Tuning an antibody against a DUF1016 protein

The target is a DUF1016 domain-containing protein from Cyanophyceae: MSKLEPRPSSTLFQEIRDLIDQARQRTAIAVNAELTLLYWQVGQRIHTQILQGDRATYGRQIINTLSAQLTEVYGKGWSKRQLHQCVQFAIAFPELQIVHN

The starting antibody Fv, numbered sequentially along each chain: VH: DVQLQESGPSLVKPSQTLSLTCSVTGDPDGDLGVSWIRKFPGNRLEYMGFVNYAGTTYYNPSLKSRISITRDTSKNQYYLDLNSVTTEDTATYYCANNSGDYWGQGTLVTVSA VL: DIVLTQSPATLSVTPGNSVSLSCRASQSVFSSLHWYQQKSHESPRLLIKYAKELVSGIPSRFSGSGSGTDFTLSINSVETEDFGMYFCQQSFSLPRTFGGGTKLEIK

The two are predicted to dock like this:
């Protein structure tokens, strides 16, 4: 042995690279899944409230008020249009198992 | 001032359809959301279902396909039909607005042979 | 279905004293919990909406507290017209459900 040269094998590099890539993919998938679930749940809560209302104006007032309150606390991303889209999402997919896809 | 009043038979035979009317006055817009609730002997209350301002209905799954709630906006009347009744459907039946601020006086319906 | 458990089933009180009625939900209903009074041969009467909001026309001796799963209706200085049944009702999830009731009776 002329010298001690512990070289990382191409197998070890590939194993570590695969671990890193898989972890990055799982993280992205998990974040998207949580956001999808959140939007569905938000839509479900709004829809259930609107269903139980006395008057047609009730639904518009709930969405307008909620949009203003959420925007004040969390900033952009909670416009009336986005809340309406959450409601339409929950109406289209009444069962949670569809969202897992 | 919104007022609700139930009307219909007080006695129904088993296997028949129970049909009740809720008449609403003091609602100039004619789009009130209305719920049907019943109180069994022994003070147990059950929400049966509702129709909202847009005409969308919801029925308690415990009543499944036996229940129908409809409305006639020109008469400002709301209708409850409960099919295939048994003695276990004996109760006082109420209509109320969906927010629960206004209730009819209630009507006792007895299911008996 | 969300189960609402009311306790006690019967509460005996001398007029002028204060009482508290409990309602516990099988899962969180947040603040979507309402209180009704029903006297003999009368329709239910809404007292408190959304856990704490006193309904217009209801005496201020009535109050509500709680959120999530544990709720309380309080009556400060009970009057003779207050005797009857009290029900909690949740509107968070469909179907809406009622508690089994608490009977408030004269001691």
């Amino acid at each position: 042995m002329s010298k001690l040269e512990p070289r990382p094998s191409s197998t070890l590099f590939q194993e570590i690279r695969d671990l890193i890539d898989q972890a990055r993919q799982r993280t992205a998938i998990a974040v998207n899944a949580e956001l999808t679930l959140l939007y569905w749940q938000v839509g479900q809560r709004i829809h259930t409230q609107i269903l139980q209302g006395d008057r047609a104006t009730y639904g518009r007032q709930i969405i307008n008020t909620l949009s203003a309150q959420l925007t004040e606390v969390y900033g952009k991303g909670w416009s009336k249009r986005q809340l309406h889209q959450c409601v339409q999402f929950a109406i289209a997919f009444p069962e949670l198992q569809i969202v897992h896809n | 001032d919104v007022q609700l009043q139930e009307s219909g038979p007080s006695l129904v035979k088993p296997s028949q359809t129970l049909s009740l009317t809720c008449s609403v006055t003091g609602d100039p817009d004619g789009d009130l959301g209305v719920s049907w609730i019943r109180k069994f002997p022994g003070n147990r209350l059950e929400y049966m279902g509702f129709v909202n301002y847009a005409g969308t209905t919801y029925y308690n799954p415990s009543l499944k396909s036996r229940i129908s709630i409809t409305r006639d906006t020109s008469k400002n009347q709301y209708y409850l039909d409960l099919n295939s009744v048994t003695t276990e459907d004996t109760a006082t039946y109420y209509c109320a607005n969906n927010s629960g601020d206004y209730w009819g006086q209630g009507t006792l319906v007895t299911v008996s042979a | 279905d969300i189960v609402l458990t009311q306790s006690p089933a019967t509460l005996s009180v001398t007029p002028g004293n204060s009482v508290s009625l409990s309602c516990r939900a099988s899962q969180s209903v947040f603040s979507s919990l309402h209180w009704y009074q029903q006297k003999s041969h009368e329709s239910p009467r809404l007292l408190i909406k959304y856990a704490k909001e006193l309904v217009s026309g209801i005496p201020s001796r009535f109050s509500g507290s709680g959120s999530g799963t544990d709720f309380t209706l309080s009556i400060n200085s009970v009057e003779t017209e207050d005797f009857g049944m009290y029900f909690c009702q949740q509107s968070f999830s469909l179907p809406r459900t009622f508690g089994g009731g608490t009977k408030l009776e004269i001691k």

All structures and binding effects described here come from computation rather than measurement.

What does VH N52F+Y53W do? Predicted affinity decreases sharply. In the starting design, these CDR-H2 residues hydrogen-bond to the backbone of target L51 and I50, respectively, and VH Y53 also lies against target G53 through A56. The variant cannot be placed reliably on the target. Larger rings lacking the original amide and hydroxyl may not fit here, and the starting design remains the parent.

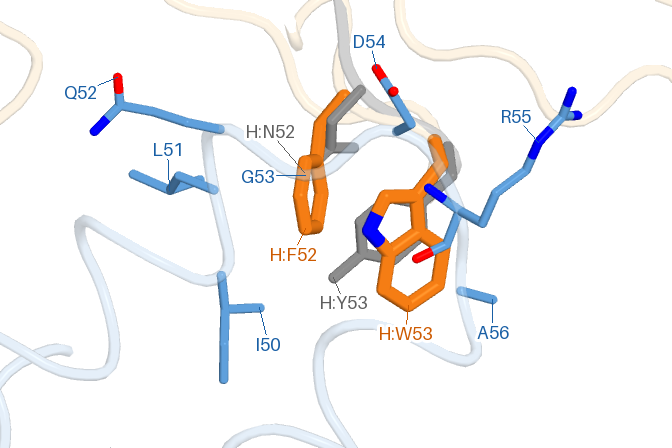
VH N52F+Y53W, overlaid on the parent's pose beside target I50 through A56, with old side chains gray, new ones orange and target residues blue. These views use one predicted model apiece and draw its polar contacts as dashes; some don't hold up in repeat predictions, and the text doesn't count them.

How does VL F30L+P95L fare? Predicted affinity increases, making this the new parent. In CDR-L1, VL L30 rests against target R45, where phenylalanine made no lasting contact; leucine may fit better along the arginine's hydrocarbon stem. VL S32 gains a hydrogen bond to that arginine, and VL L94 reaches target L51. VL position 95 has no steady contact either way, though removing its proline could reshape CDR-L3.

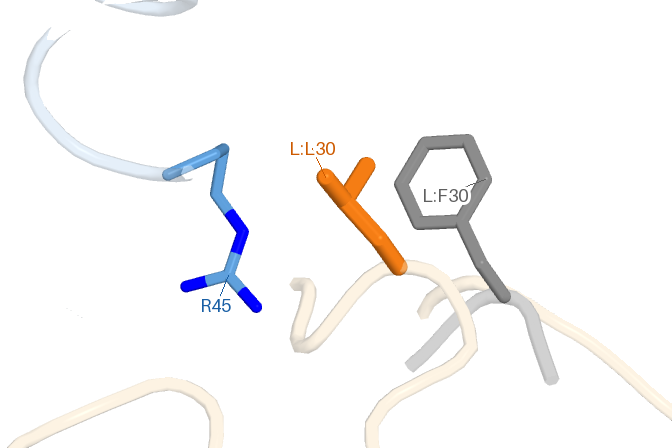
VL F30L beside target R45.

What about VL L30I+L94M? This pair decreases predicted affinity, so the parent stays. Isoleucine, which branches closer to the backbone, only grazes target R45. In CDR-L3, methionine keeps the leucine's contacts with target T48 and L51 but loses Q52. Shape seems to matter at one or both sites, even among similarly sized hydrophobic residues.

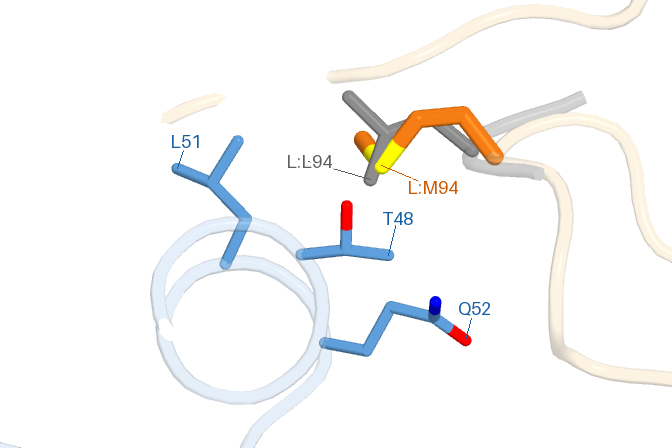
VL L94M with target T48, L51 and Q52.

What happens with VH G33S+T56I? An increase in predicted affinity follows, and both substitutions carry forward. Glycine in CDR-H1 offered only a backbone hydrogen bond to target D54. Serine keeps it, packs against D54 and adds side-chain hydrogen bonds to the backbone of target G53 and D54, a loop with polar groups available for pairing. VH I56 meets target L51 as threonine did, with a more hydrophobic surface. Either could contribute.

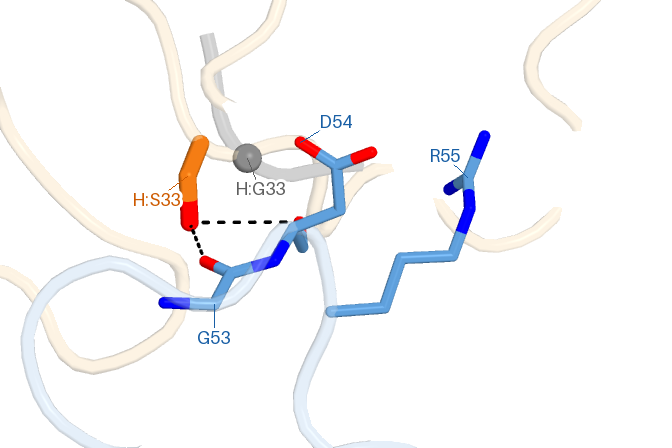
VH G33S with target G53, D54 and R55.

Where does VH D31Y+L32A lead? Predicted affinity decreases, and the pair is dropped. VH D31 in CDR-H1 forms a salt bridge with target R55 and a hydrogen bond to the backbone of target A56. Tyrosine lies against target D54 and R55 but makes neither bond. VH A32 gains a backbone hydrogen bond to target D54, where leucine made only glancing contact, which apparently cannot compensate.

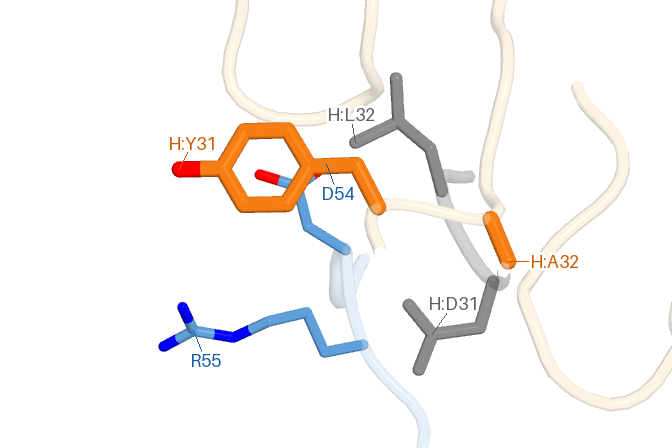
VH D31Y+L32A near target D54 and R55, with the parent overlaid on the variant's pose.

What is the effect of VH S33G+N98A? There is a large decrease in predicted affinity, leaving the parent in place. Glycine gives up the serine's side-chain bonds to the target loop. In CDR-H3, alanine keeps a backbone bond to target D54 but loses the asparagine's packing and hydrogen bond at target Q52. Stripping two polar side chains from the same network plausibly explains the drop.

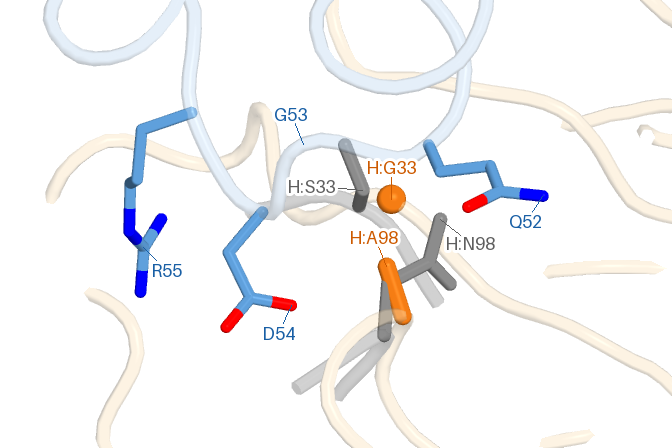
VH S33G+N98A with target Q52 through R55.

How does VL Y50G+S93Q compare? Predicted affinity increases, and this variant becomes the parent. Glycine in CDR-L2 removes the tyrosine's hydrogen bond to target Q49, while VL position 93 only brushes target Q52 as either serine or glutamine. The contacts do not explain the gain, but they suggest the bond to target Q49 is dispensable.

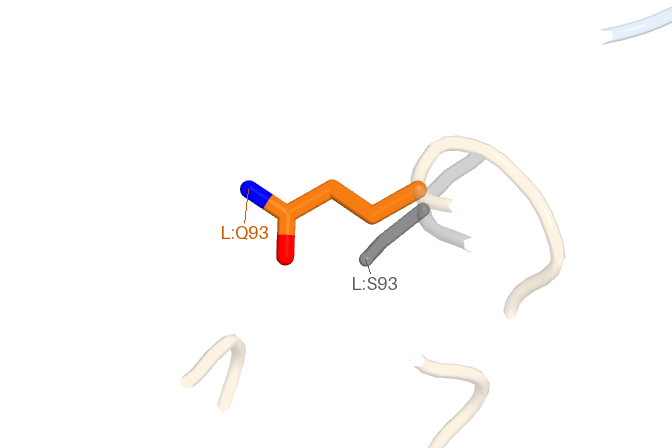
VL S93Q, with no target residue near enough to draw.

What comes of VH D31E+N98D? These substitutions decrease predicted affinity and are not kept. Glutamate preserves the charge, yet its longer side chain loses the salt bridge to target R55 and the bond to A56. VH D98 still packs against target Q52 but lacks the amide donor for bonding to its backbone. It also brings negative charge near target D54, which may add repulsion.

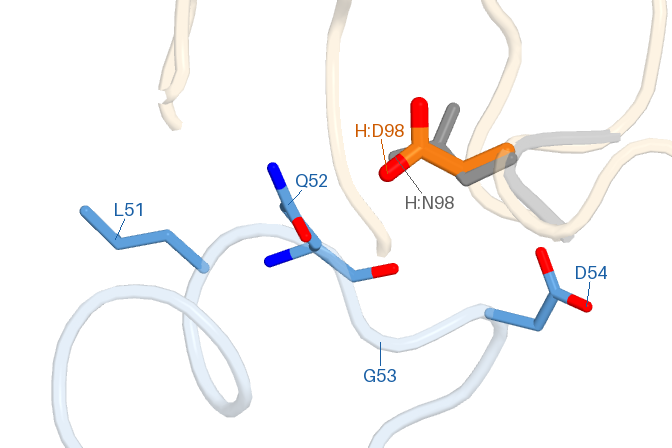
VH N98D with target L51 through D54.

And VH F50L+S32Y, with the second substitution in VL? Predicted affinity decreases steeply, so the parent stands. The VH F50 ring covers target L51 and Q52, whereas leucine scarcely reaches L51. VL Y32 trades the serine's hydrogen bond to target R45 for packing against target Q49. VH N52 and Y53 also lose their bonds to the target backbone, suggesting that the fit shifts across CDR-H2.

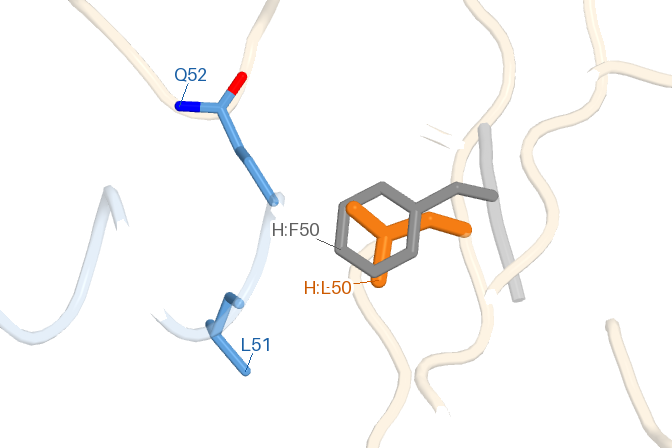
VH F50L with target L51 and Q52.

What does VL L30F+L94V bring? The result is a decrease in predicted affinity, and neither is retained. Phenylalanine again makes no lasting contact, giving up target R45. The shorter valine touches target T48 but no longer L51. Both leucines appear to have a useful reach along this target helix.

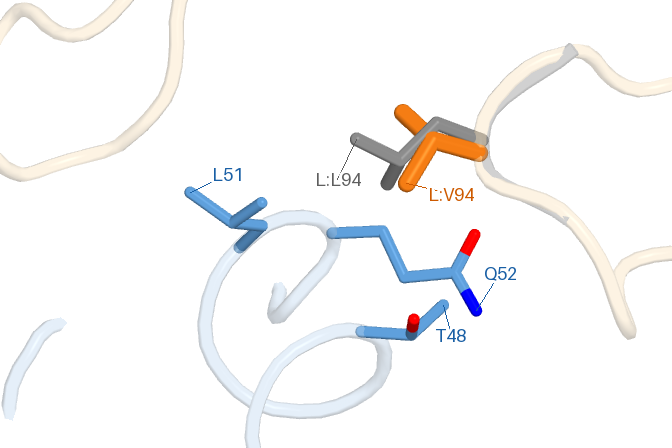
VL L94V with target T48, L51 and Q52.

How about VH S99A with VL L94F? Here predicted affinity decreases, and the parent is unchanged. Alanine in CDR-H3 keeps the backbone bond to target D54 but lacks the hydroxyl that made a second bond. VL F94 retains target T48 and L51 and adds Q52, while VH I56 loses L51. The missing hydroxyl, crowding by the ring, or both could be responsible.

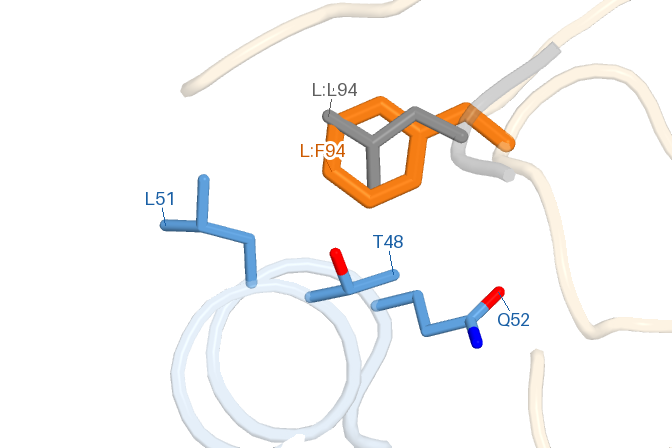
VL L94F with target T48, L51 and Q52.

What follows from VH D31Y with VL S91Q? Predicted affinity decreases relative to the parent, which is kept. Tyrosine loses the aspartate's contacts with target R55 and A56 and only skims D54, although VH D29 picks up a salt bridge to R55. VL position 91 in CDR-L3 bonds to target Q52 through its backbone with either side chain, so VH position 31 is the likelier culprit.

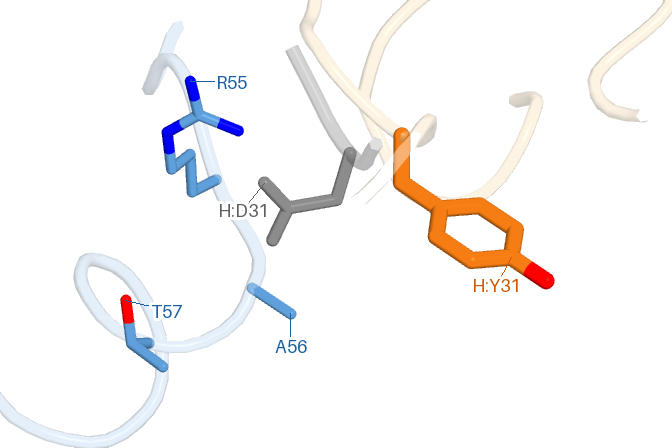
VH D31Y with target R55, A56 and T57.

What does VH S33G with VL Q93S show? The decrease in predicted affinity is large, and both reversions are discarded. VL position 93 remains at the fringe of target Q52. Glycine removes the serine's side-chain bonds to target G53 and D54, and VH D31 loses its packing on target R55 and its bond to A56. As with the earlier S33G variant, this suggests that serine helps organize neighboring contacts.

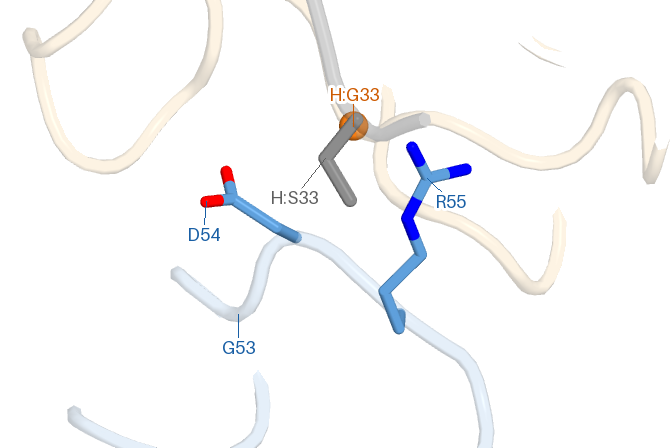
VH S33G with target G53, D54 and R55.

How does VH S33L+I56F turn out? Predicted affinity decreases greatly, and the parent stays. With no dependable model of the complex, the new contacts are unknown. Leucine cannot make the serine's side-chain bonds and may crowd the target loop, while phenylalanine may be too bulky where isoleucine met target L51.

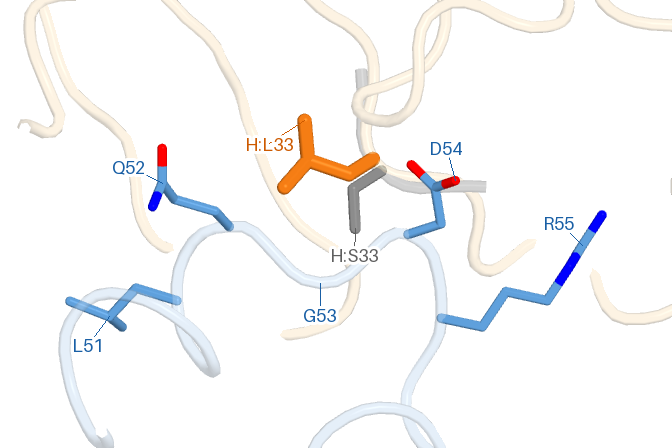
VH S33L with target L51 through R55.

What about VH S33A with VL S91Q? This combination decreases predicted affinity and is set aside. Alanine preserves the packing and backbone bond at target D54 but loses the hydroxyl's bonds to the backbone of target G53 and D54. VL Q91 keeps the backbone bond to target Q52. The hydroxyl probably matters, though a cost from the glutamine cannot be excluded.

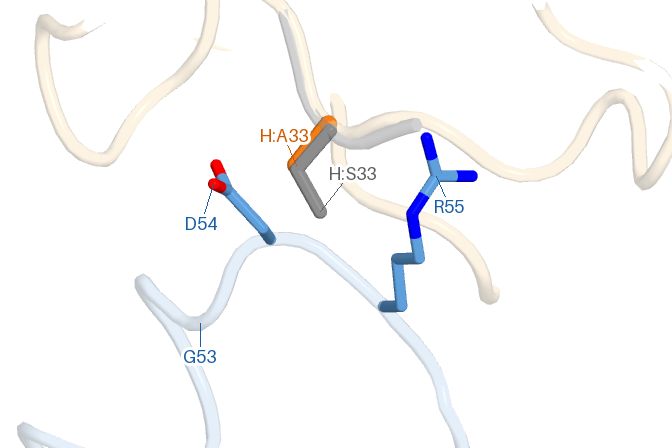
VH S33A with target G53, D54 and R55.

What does VH S33K+D101R do? Predicted affinity decreases sharply, and the pair is not adopted. VH D101 in CDR-H3 sits near the like-charged target D54, so positive residues might seem attractive here. Yet no reliable binding arrangement emerges. Lysine may be too long for the serine's space, or arginine may disturb CDR-H3.

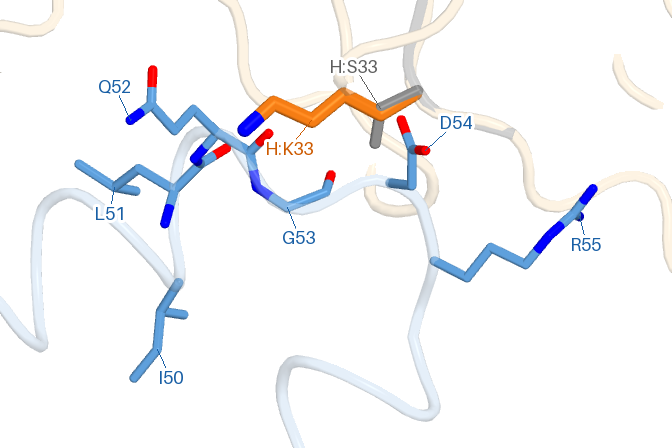
VH S33K, overlaid on the parent's pose beside target I50 through R55.

The best design combines VH G33S+T56I with VL F30L+Y50G+S93Q+P95L. Its predicted affinity increases greatly over the start, with moderate confidence in the modelled interface.

Its sequence is: VH: DVQLQESGPSLVKPSQTLSLTCSVTGDPDGDLSVSWIRKFPGNRLEYMGFVNYAGITYYNPSLKSRISITRDTSKNQYYLDLNSVTTEDTATYYCANNSGDYWGQGTLVTVSA VL: DIVLTQSPATLSVTPGNSVSLSCRASQSVLSSLHWYQQKSHESPRLLIKGAKELVSGIPSRFSGSGSGTDFTLSINSVETEDFGMYFCQQSFQLLRTFGGGTKLEIK

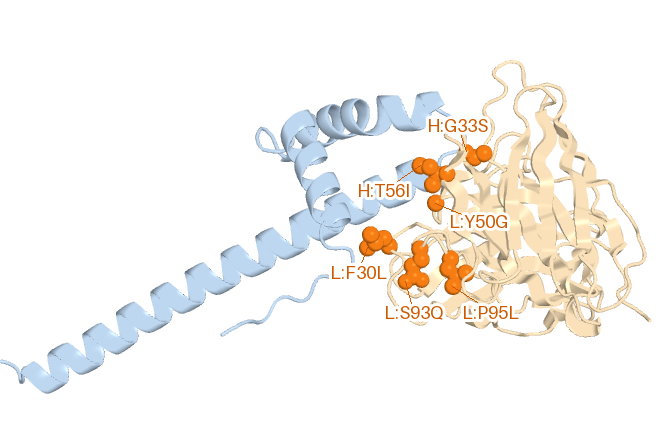
The final complex, with the target pale blue, the binder pale orange and side chains that differ from the start as orange spheres.

So what does this target want? Because substitutions came in pairs, individual preferences are inferred. At the target's G53–D54–R55 loop, the predictions favor compact polar side chains: VH S33 for the backbone, VH N97 and S99 for D54, and aspartates at VH 27 and 31 for R55. VH N98 bonds to the backbone of neighboring target Q52, whose side chain is met by VL S91 and R96.

Along the target helix, they favor well-fitted hydrophobic residues: VH F50 and I56 against L51, VL L94 across T48 and L51, and VL L30 and F92 against R45. VL S32 adds a hydrogen bond to that arginine, while VH N52 and Y53 engage the backbone at the helix's end.

The predictions argue against enlarging VH S33 or removing its hydroxyl, replacing VH D31 even with glutamate, losing the VH N98 amide, swapping the leucines at VL 30 and 94, and putting bulkier rings into CDR-H2.